Engineer: An arginine on a loop of the target, a putative molybdopterin-dependent oxidoreductase, meets both tyrosine rings and an aspartate from our 89-residue minibinder.
The target is: MTSLLVLSLCFGLAPTTASASAPAAAKVESLPFDPSAWKDLAQVELRVTESGKPVTYTGVPLAIVLKGQLEGKPAMAALRSLSDQVILVTAADGYRTAVSAAAVGMDPKGERYLLALKREGQPLGDQQGPVRLIVTGDPMHVRWVRMVSSLALVKIDLGN
The starting binder is: DSYTKEEVVDIILFQIKMEGAYAKLEGVAAEKLSKKEKKERLKEILEDVKDAAEYINSEGTISYIVYDISDYSGLSEKEVEKAVRKALS

Structure prediction before any mutation:
């Protein structure tokens, strides 16, 4: 009597919710985000084209947030360990993009990935700041995230 | 907290599908266009936004995109928001 209800419950309750719960969780690690501390580090000036005009952004390399992942390891092994990971860049209102963690780790001088604190020598305005991500070589600004509020290192476990 | 694989993929797909919109916005900002011409370009940008619609599912993301389109184009946020919400509906 009860075994038929158990079998019906198992078959009847699983199909749609099981597919929704099938994706494996990604491993997430919060990365350091401390703009007030960054202003005291050596600043990098990056001259880019924005809307057809030269603009200089000033800030720190995005790579500084990977120090914990890179420190104490042979350089190539550390970069390989990042090859299946992304840095998730989140703005204050929830806008998000992703960049390759390995690519960032290969950019210690901030020539490609800059956490900008200033534009044209002035602090970023309220709609841009306090931090903007600048990605050189991008012809489009979808990854130039305004109002960056957090950074996370994300690895997607593809199973077993 | 954790993310699902689908959430991470959705963020990347959103980024890819919006690349065209942002490239067109760069073009609008770089050119000397009349208001009429900007509105015509907005129609092309909104085609990309519509193609990305299944990945635009929070009020925060809508507000972010509306601000960027308004700032780059010089069109009012009210006009842009109306057009974006119509494209997403």
């Amino acid at each position: 009597m009860t075994s038929l209800l158990v079998l019906s419950l198992c078959f009847g309750l699983a199909p749609t919710t099981a597919s929704a719960s099938a994706p494996a969780a990604a491993k997430v690690e919060s990365l350091p985000f401390d703009p007030s501390a960054w202003k005291d580090l050596a600043q990098v000036e990056l001259r880019v084209t924005e809307s057809g005009k030269p603009v200089t952004y000033t800030g720190v390399p995005l790579a500084i947030v990977l120090k914990g992942q890179l420190e104490g390891k042979p350089a190539m092994a550390a970069l390989r360990s990042l090859s299946d990971q992304v840095i998730l860049v989140t703005a204050a209102d929830g806008y998000r993009t992703a960049v390759s963690a390995a690519a960032v780790g290969m950019d210690p001088k901030g020539e490609r990935y800059l956490l900008a604190l200033k534009r044209e020598g002035q602090p970023l305005g309220d709609q841009q700041g306090p931090v903007r991500l600048i990605v050189t070589g991008d012809p489009m600004h979808v990854r130039w995230v305004r109002m960056v509020s957090s950074l996370a290192l994300v690895k997607i476990d593809l199973g077993n | 907290d954790s993310y699902t694989k689908e959430e991470v993929v959705d963020i990347i797909l959103f980024q890819i599908k919006m690349e065209g919109a942002y490239a067109k916005l760069e073009g609008v900002a770089a050119e000397k266009l009349s208001k009429k011409e900007k509105k015509e370009r907005l129609k092309e940008i909104l085609e990309d936004v519509k193609d990305a619609a299944e990945y635009i599912n929070s009020e925060g993301t809508i507000s972010y995109i509306v601000y960027d389109i308004s700032d780059y184009s010089g069109l009012s946020e009210k006009e842009v928001e109306k057009a974006v919400r119509k494209a997403l509906s």
How do they fit together?

Analyst: Every structure and binding effect here is computed, and none is measured. That arginine is target R146, held by Y64, Y67 and D68 on binder helix 3. Binder helix 1 crosses the target's strand residues L88 and Y95 to A98, then reaches its loops around H141 and S51. The binder's opening loop lies along target A26 and V28.

Engineer: Call the best design at each point the parent. Is binding impaired by A23G?

Analyst: Yes, it is predicted to be impaired. In binder helix 1, A23 only grazes target M140, yet with glycine the candidate has no reliable pose. Glycine's flexibility may weaken the helix. The parent stays.

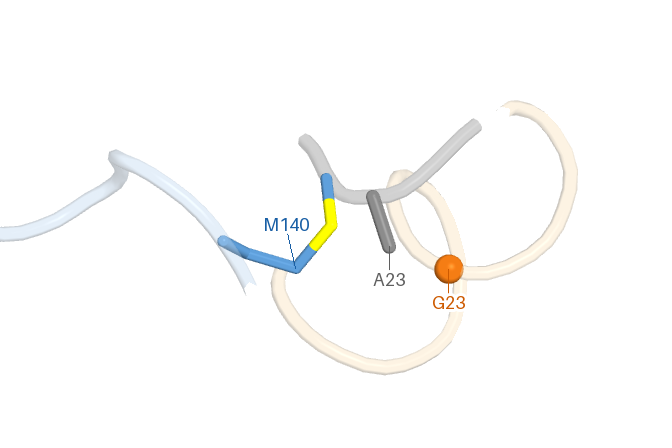
Binder A23G beside target M140, with the old side chain gray, the new one orange and target residues blue. Dashes in these pictures mark polar contacts in a single prediction; the text follows the consensus of the predictions, so the two can differ.

Engineer: Classify the effect of A53G on affinity: enhancing, neutral or detrimental?

Analyst: Strongly detrimental in the prediction, so it is dropped. A53, in binder helix 2, has no lasting contact with the target, so contacts cannot explain why the docking becomes uncertain. The alanine probably supports the binder's fold.

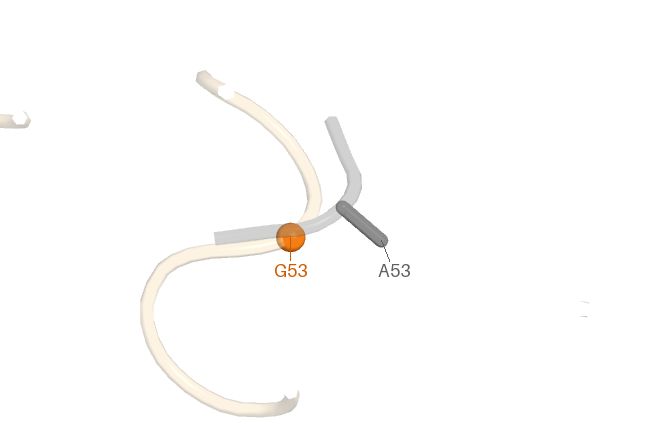
Binder A53G, with no target residue near enough to draw.

Engineer: How does E6Y+Y22I+T61N alter the way the binder recognises the target?

Analyst: Predicted recognition worsens sharply, and the parent stands. In binder helix 1, Y22 rests against target H141 and V142, while E6 just brushes target P23. T61, in helix 3, skims target D93 and G94. The candidate finds no convincing pose. Losing the aromatic ring is a plausible cause, but the replacements are not separated.

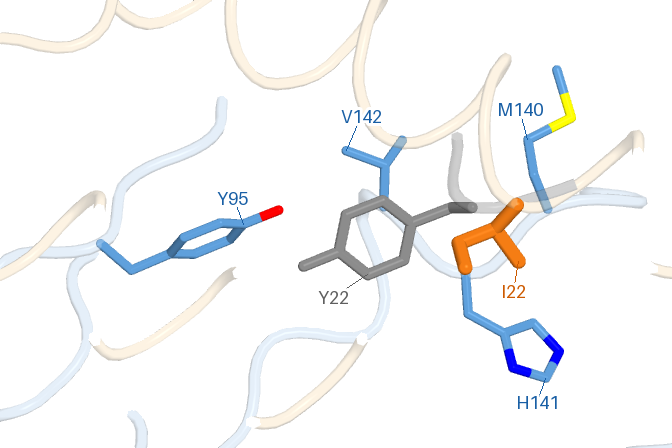
Binder Y22I, laid onto the parent's pose, near target Y95, M140, H141 and V142.

Engineer: Is binding impaired by S2A+Y3R+I11N?

Analyst: Yes, severely in the model, and none is kept. In the binder's opening loop, S2 hardly reaches target V28, while Y3 lies against target V28 and L88 and pairs its backbone with A26. I11, in helix 1, covers target L88, R96 and T97. No dependable pose remains. Polar side chains may suit this largely nonpolar patch poorly, though no single replacement can be blamed.

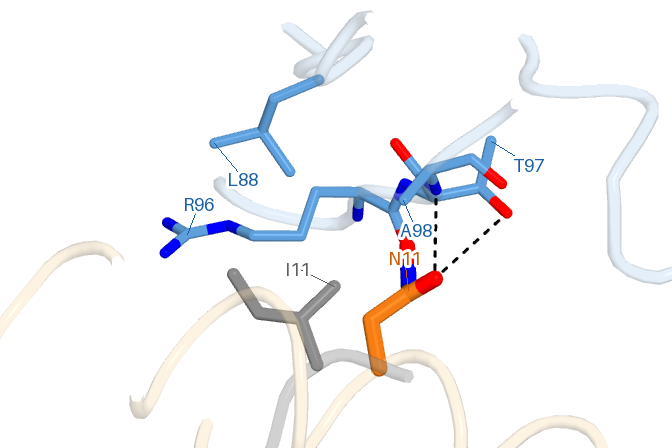
Binder I11N among target L88, R96, T97 and A98.

Engineer: Is I11W+G60Y+Y64R enhancing, neutral or detrimental?

Analyst: Highly detrimental to predicted affinity, so the parent remains. In binder helix 3, Y64 nestles among target A91, D93, Y95, R146 and M147 and hydrogen-bonds with R146, while G60 lightly meets target D93. The candidate cannot be placed with confidence. Large rings at binder positions 11 and 60 could crowd the interface, and the new arginine could repel target R146.

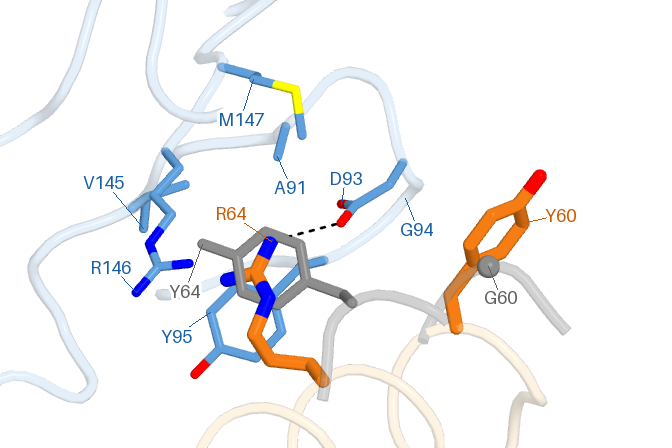
Binder Y64R and G60Y near target A91, D93, G94, Y95, R146 and M147.

Engineer: How does E6D alter recognition?

Analyst: Predicted recognition is essentially unchanged. The shorter side chain keeps its negative charge and, like the glutamate, only brushes target P23, so length seems to matter little here. The parent keeps E6.

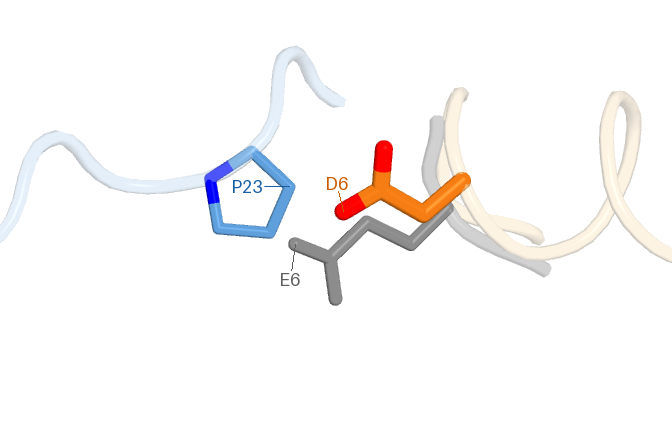
Binder E6D next to target P23.

Engineer: Is binding impaired by K5M+E6D+Y64H?

Analyst: Not at all; predicted binding is enhanced, and this candidate becomes the parent. Early in binder helix 1, K5 touches target A24, I156 and D157 and bonds to the D157 backbone. M5 instead lies against target A26 and I156 and pairs its backbone with A24. Binder D6 has no persistent contact.

Binder H64 gives up the tyrosine's contacts with target A91 and M147 but stays against D93, Y95 and R146, keeps a backbone hydrogen bond with R146 and adds a hydrogen bond to D93. Binder Q15 also leaves target R143, settles against T97 and A98 and bonds to T97. Methionine plausibly suits its nonpolar neighbours, and histidine the nearby acid. E6D alone is neutral, but the credit cannot be divided further.

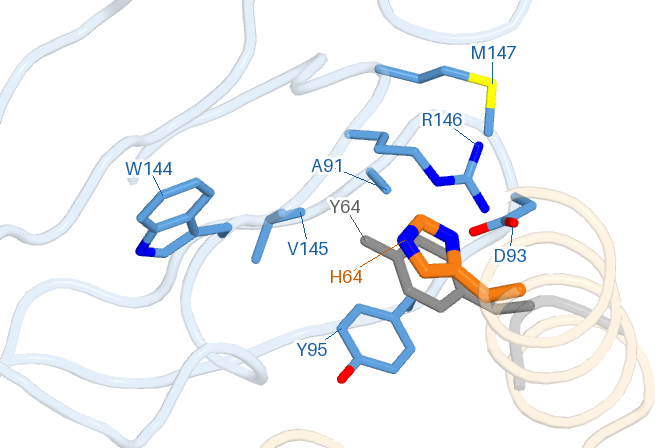
Binder Y64H among target A91, D93, Y95, R146 and M147.

Engineer: How would you classify A29V: enhancing, neutral or detrimental?

Analyst: Detrimental, as modelled, so alanine stays. A29, in binder helix 1, sits against target S51, and valine loses that contact. Binder Y22 and E26 also lose contacts with target H141, despite gains elsewhere at binder Q15 and G60. The branched side chain may fit poorly and shift the helix.

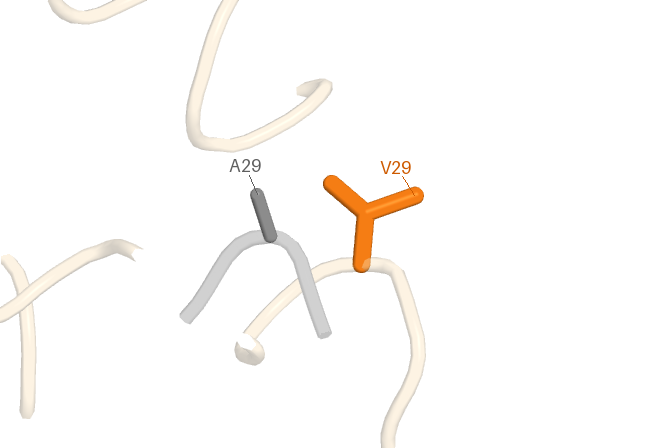
Binder A29V, with the parent laid onto the new pose and no target residue near enough to draw.

Engineer: How does Y72R change the way the binder recognises the target?

Analyst: Recognition is predicted to worsen, and tyrosine stays. In binder helix 3, Y72 hydrogen-bonds to target E50, R132 and H141. Arginine bonds instead to the backbone of target M140 and H141. Binder E19 gains a salt bridge to target R143, but Y22 and E26 lose contacts with target H141, and A29 leaves target S51. The long, charged side chain may disturb how helix 1 meets these loops.

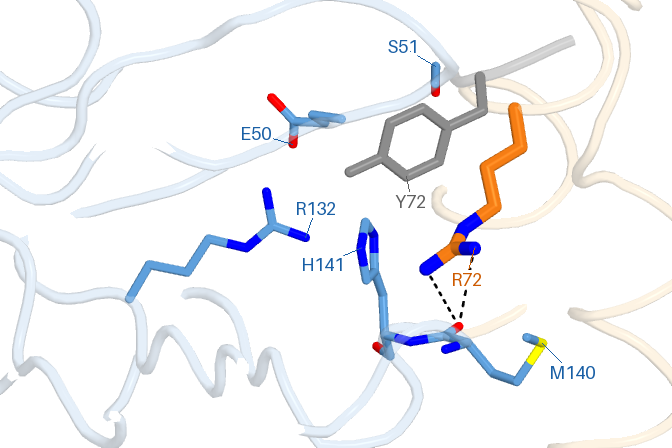
Binder Y72R near target E50, S51, R132, M140 and H141.

Engineer: Is binding impaired by G27E?

Analyst: No, the model has it enhanced, and E27 joins the parent. Neither residue at this helix 1 position holds a target contact. Elsewhere, binder E19 gains a salt bridge to target R143 and A23 settles against target M140, while binder Q15 and Y72 lose packing with target A98 and H141, respectively. The benefit looks indirect, perhaps because glutamate favors a helix more than glycine does.

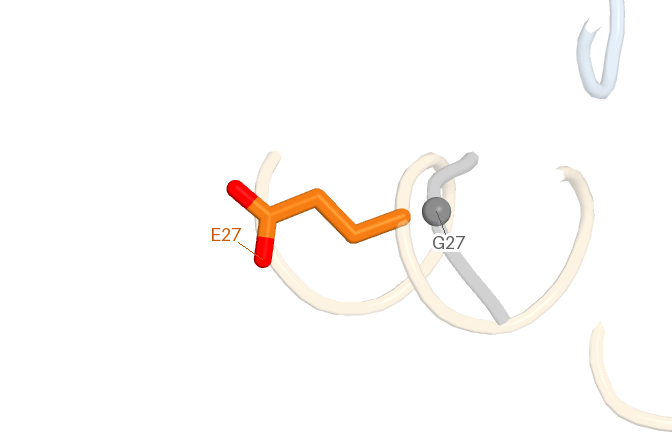
Binder G27E, with no target residue within drawing distance.

Engineer: Classify Y67E: enhancing, neutral or detrimental?

Analyst: Detrimental to computed affinity, and it is set aside. The Y67 ring in binder helix 3 leans on target Q127 and R146, whereas glutamate only skims those residues and M147. A broad ring apparently serves this arginine better than an added opposite charge.

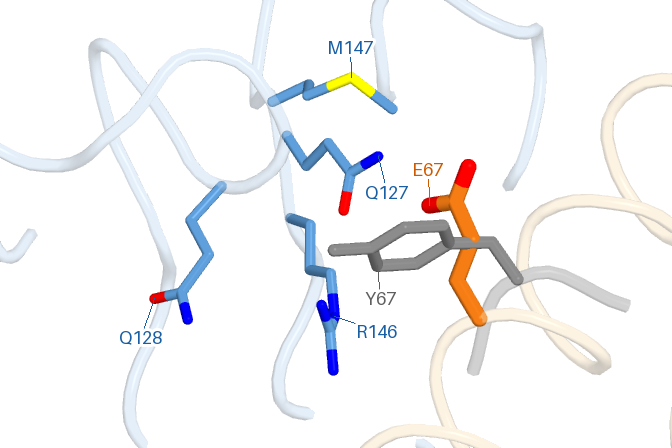
Binder Y67E beside target Q127, Q128, R146 and M147.

Engineer: What does I11L+Q15M+E26A do to recognition?

Analyst: Recognition worsens in the prediction, so the parent keeps its helix 1. Binder L11 still meets target R96 and T97 but misses L88. M15 lies against target T97 and A98 without glutamine's hydrogen bonds to them, and binder A26 lacks glutamate's bond to the target S51 backbone. Binder Y72 also loses its bond to target H141. Altered shape or lost polar contacts could each contribute.

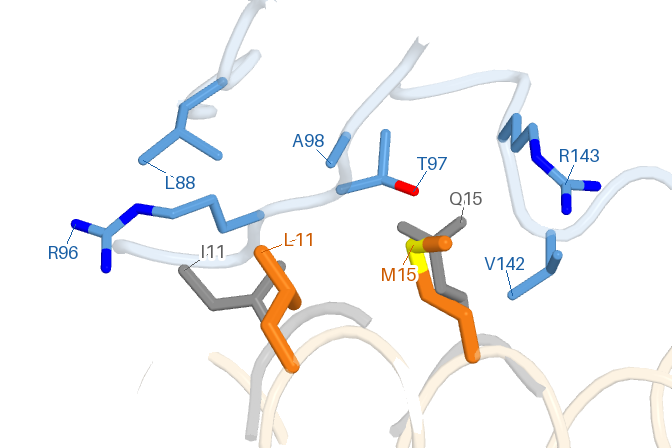
Binder Q15M and I11L near target L88, R96, T97, A98, V142 and R143.

Engineer: Is binding impaired by Y72I?

Analyst: No, it is predicted to be roughly preserved, though the parent keeps Y72. Isoleucine gives up the hydrogen bonds to target E50 and H141 and scarcely reaches S51, while binder E26 gains contact with target H141. The tyrosine's bonds therefore seem dispensable, suggesting that Y72R suffers from what arginine introduces.

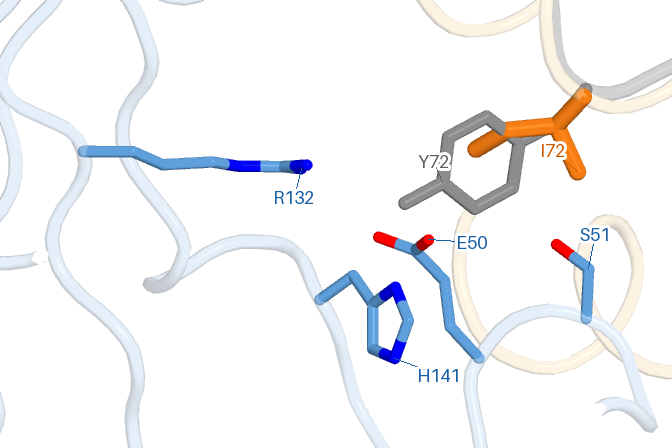
Binder Y72I near target E50, S51, R132 and H141.

Engineer: Is Y3L enhancing, neutral or detrimental?

Analyst: Enhancing, by prediction, and the candidate becomes the parent. In the binder's opening loop, leucine keeps the backbone pairing with target A26 and the contact with V28, but lets go of L88. Binder T4 now meets target P23, and binder V8 meets target V154. A smaller nonpolar side chain may let this end settle more snugly.

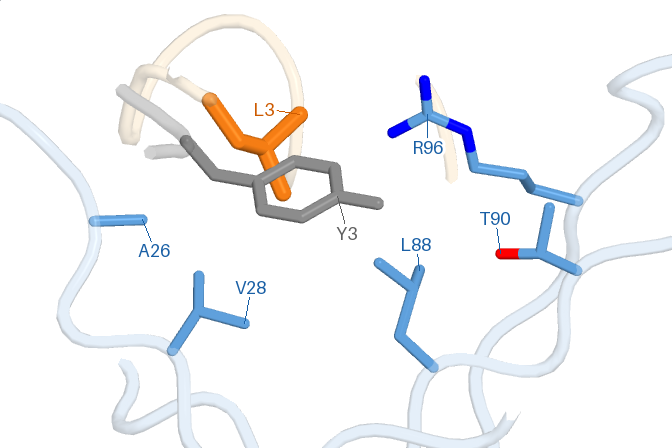
Binder Y3L among target A26, V28, L88, T90 and R96.

Engineer: How does G60P alter recognition?

Analyst: Modelled recognition worsens, so glycine stays. G60 only grazes target D93, while proline presses against target G94. That contact does not explain the loss. Proline's rigid ring and missing backbone hydrogen may distort binder helix 3 or its approach to the target.

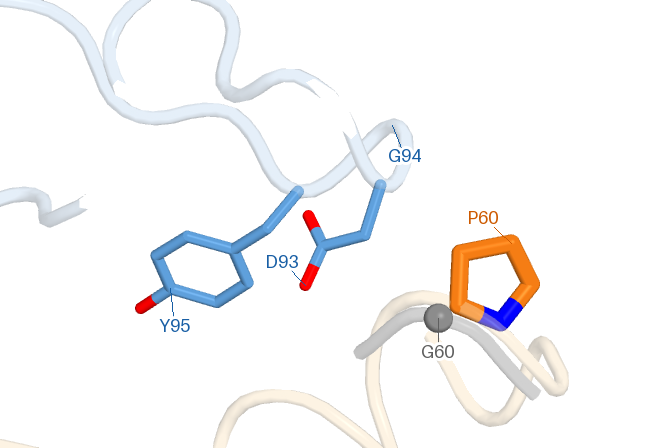
Binder G60P beside target D93, G94 and Y95.

Engineer: Which design comes out best overall?

Analyst: The one carrying Y3L+K5M+E6D+G27E+Y64H. Its predicted binding is far better than the start's, and its interface is modelled with confidence.
Its sequence is: DSLTMDEVVDIILFQIKMEGAYAKLEEVAAEKLSKKEKKERLKEILEDVKDAAEYINSEGTISHIVYDISDYSGLSEKEVEKAVRKALS

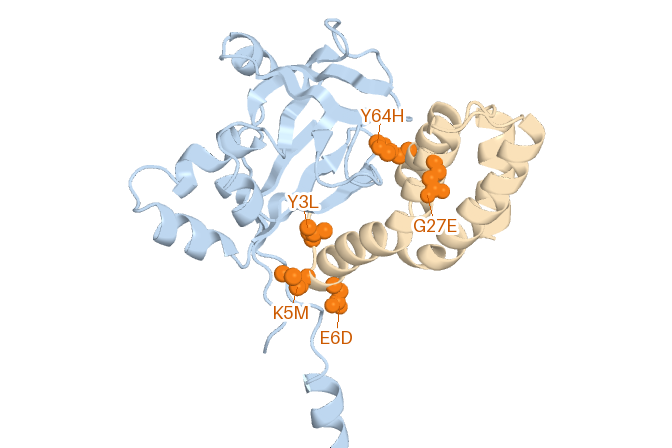
The whole final complex, with the target pale blue, the binder pale orange and side chains that differ from the start as orange spheres.

Engineer: What does this target want from a binder?

Analyst: The predictions favor moderately sized nonpolar side chains at binder positions 3 and 5, with backbone pairing to target A26 and A24. Along helix 1, they favor isoleucine at 11 against target L88, a hydrogen-bonding glutamine at 15 by target T97 and A98, a ring at 22 against target H141 and V142, and glutamate at 26 with a small alanine at 29 by target S51. Binder F14 on target Y95 and binder E19 paired with target R143 add contacts, though neither is varied.

Around target R146, they favor a binder histidine at 64 that also bonds to target D93, and an aromatic ring at 67, beside the unvaried D68 salt bridge. The preferences at 5, 11, 15, 22, 26 and 64 rest on combined replacements and are less certain. Binder position 6 tolerates either acid, and 72 tolerates isoleucine.

Away from the main contacts, helix-friendly residues at binder positions 23, 27 and 53 fare better than glycine. The predictions also favor avoiding valine at 29, proline at 60, glutamate at 67 and arginine at 72.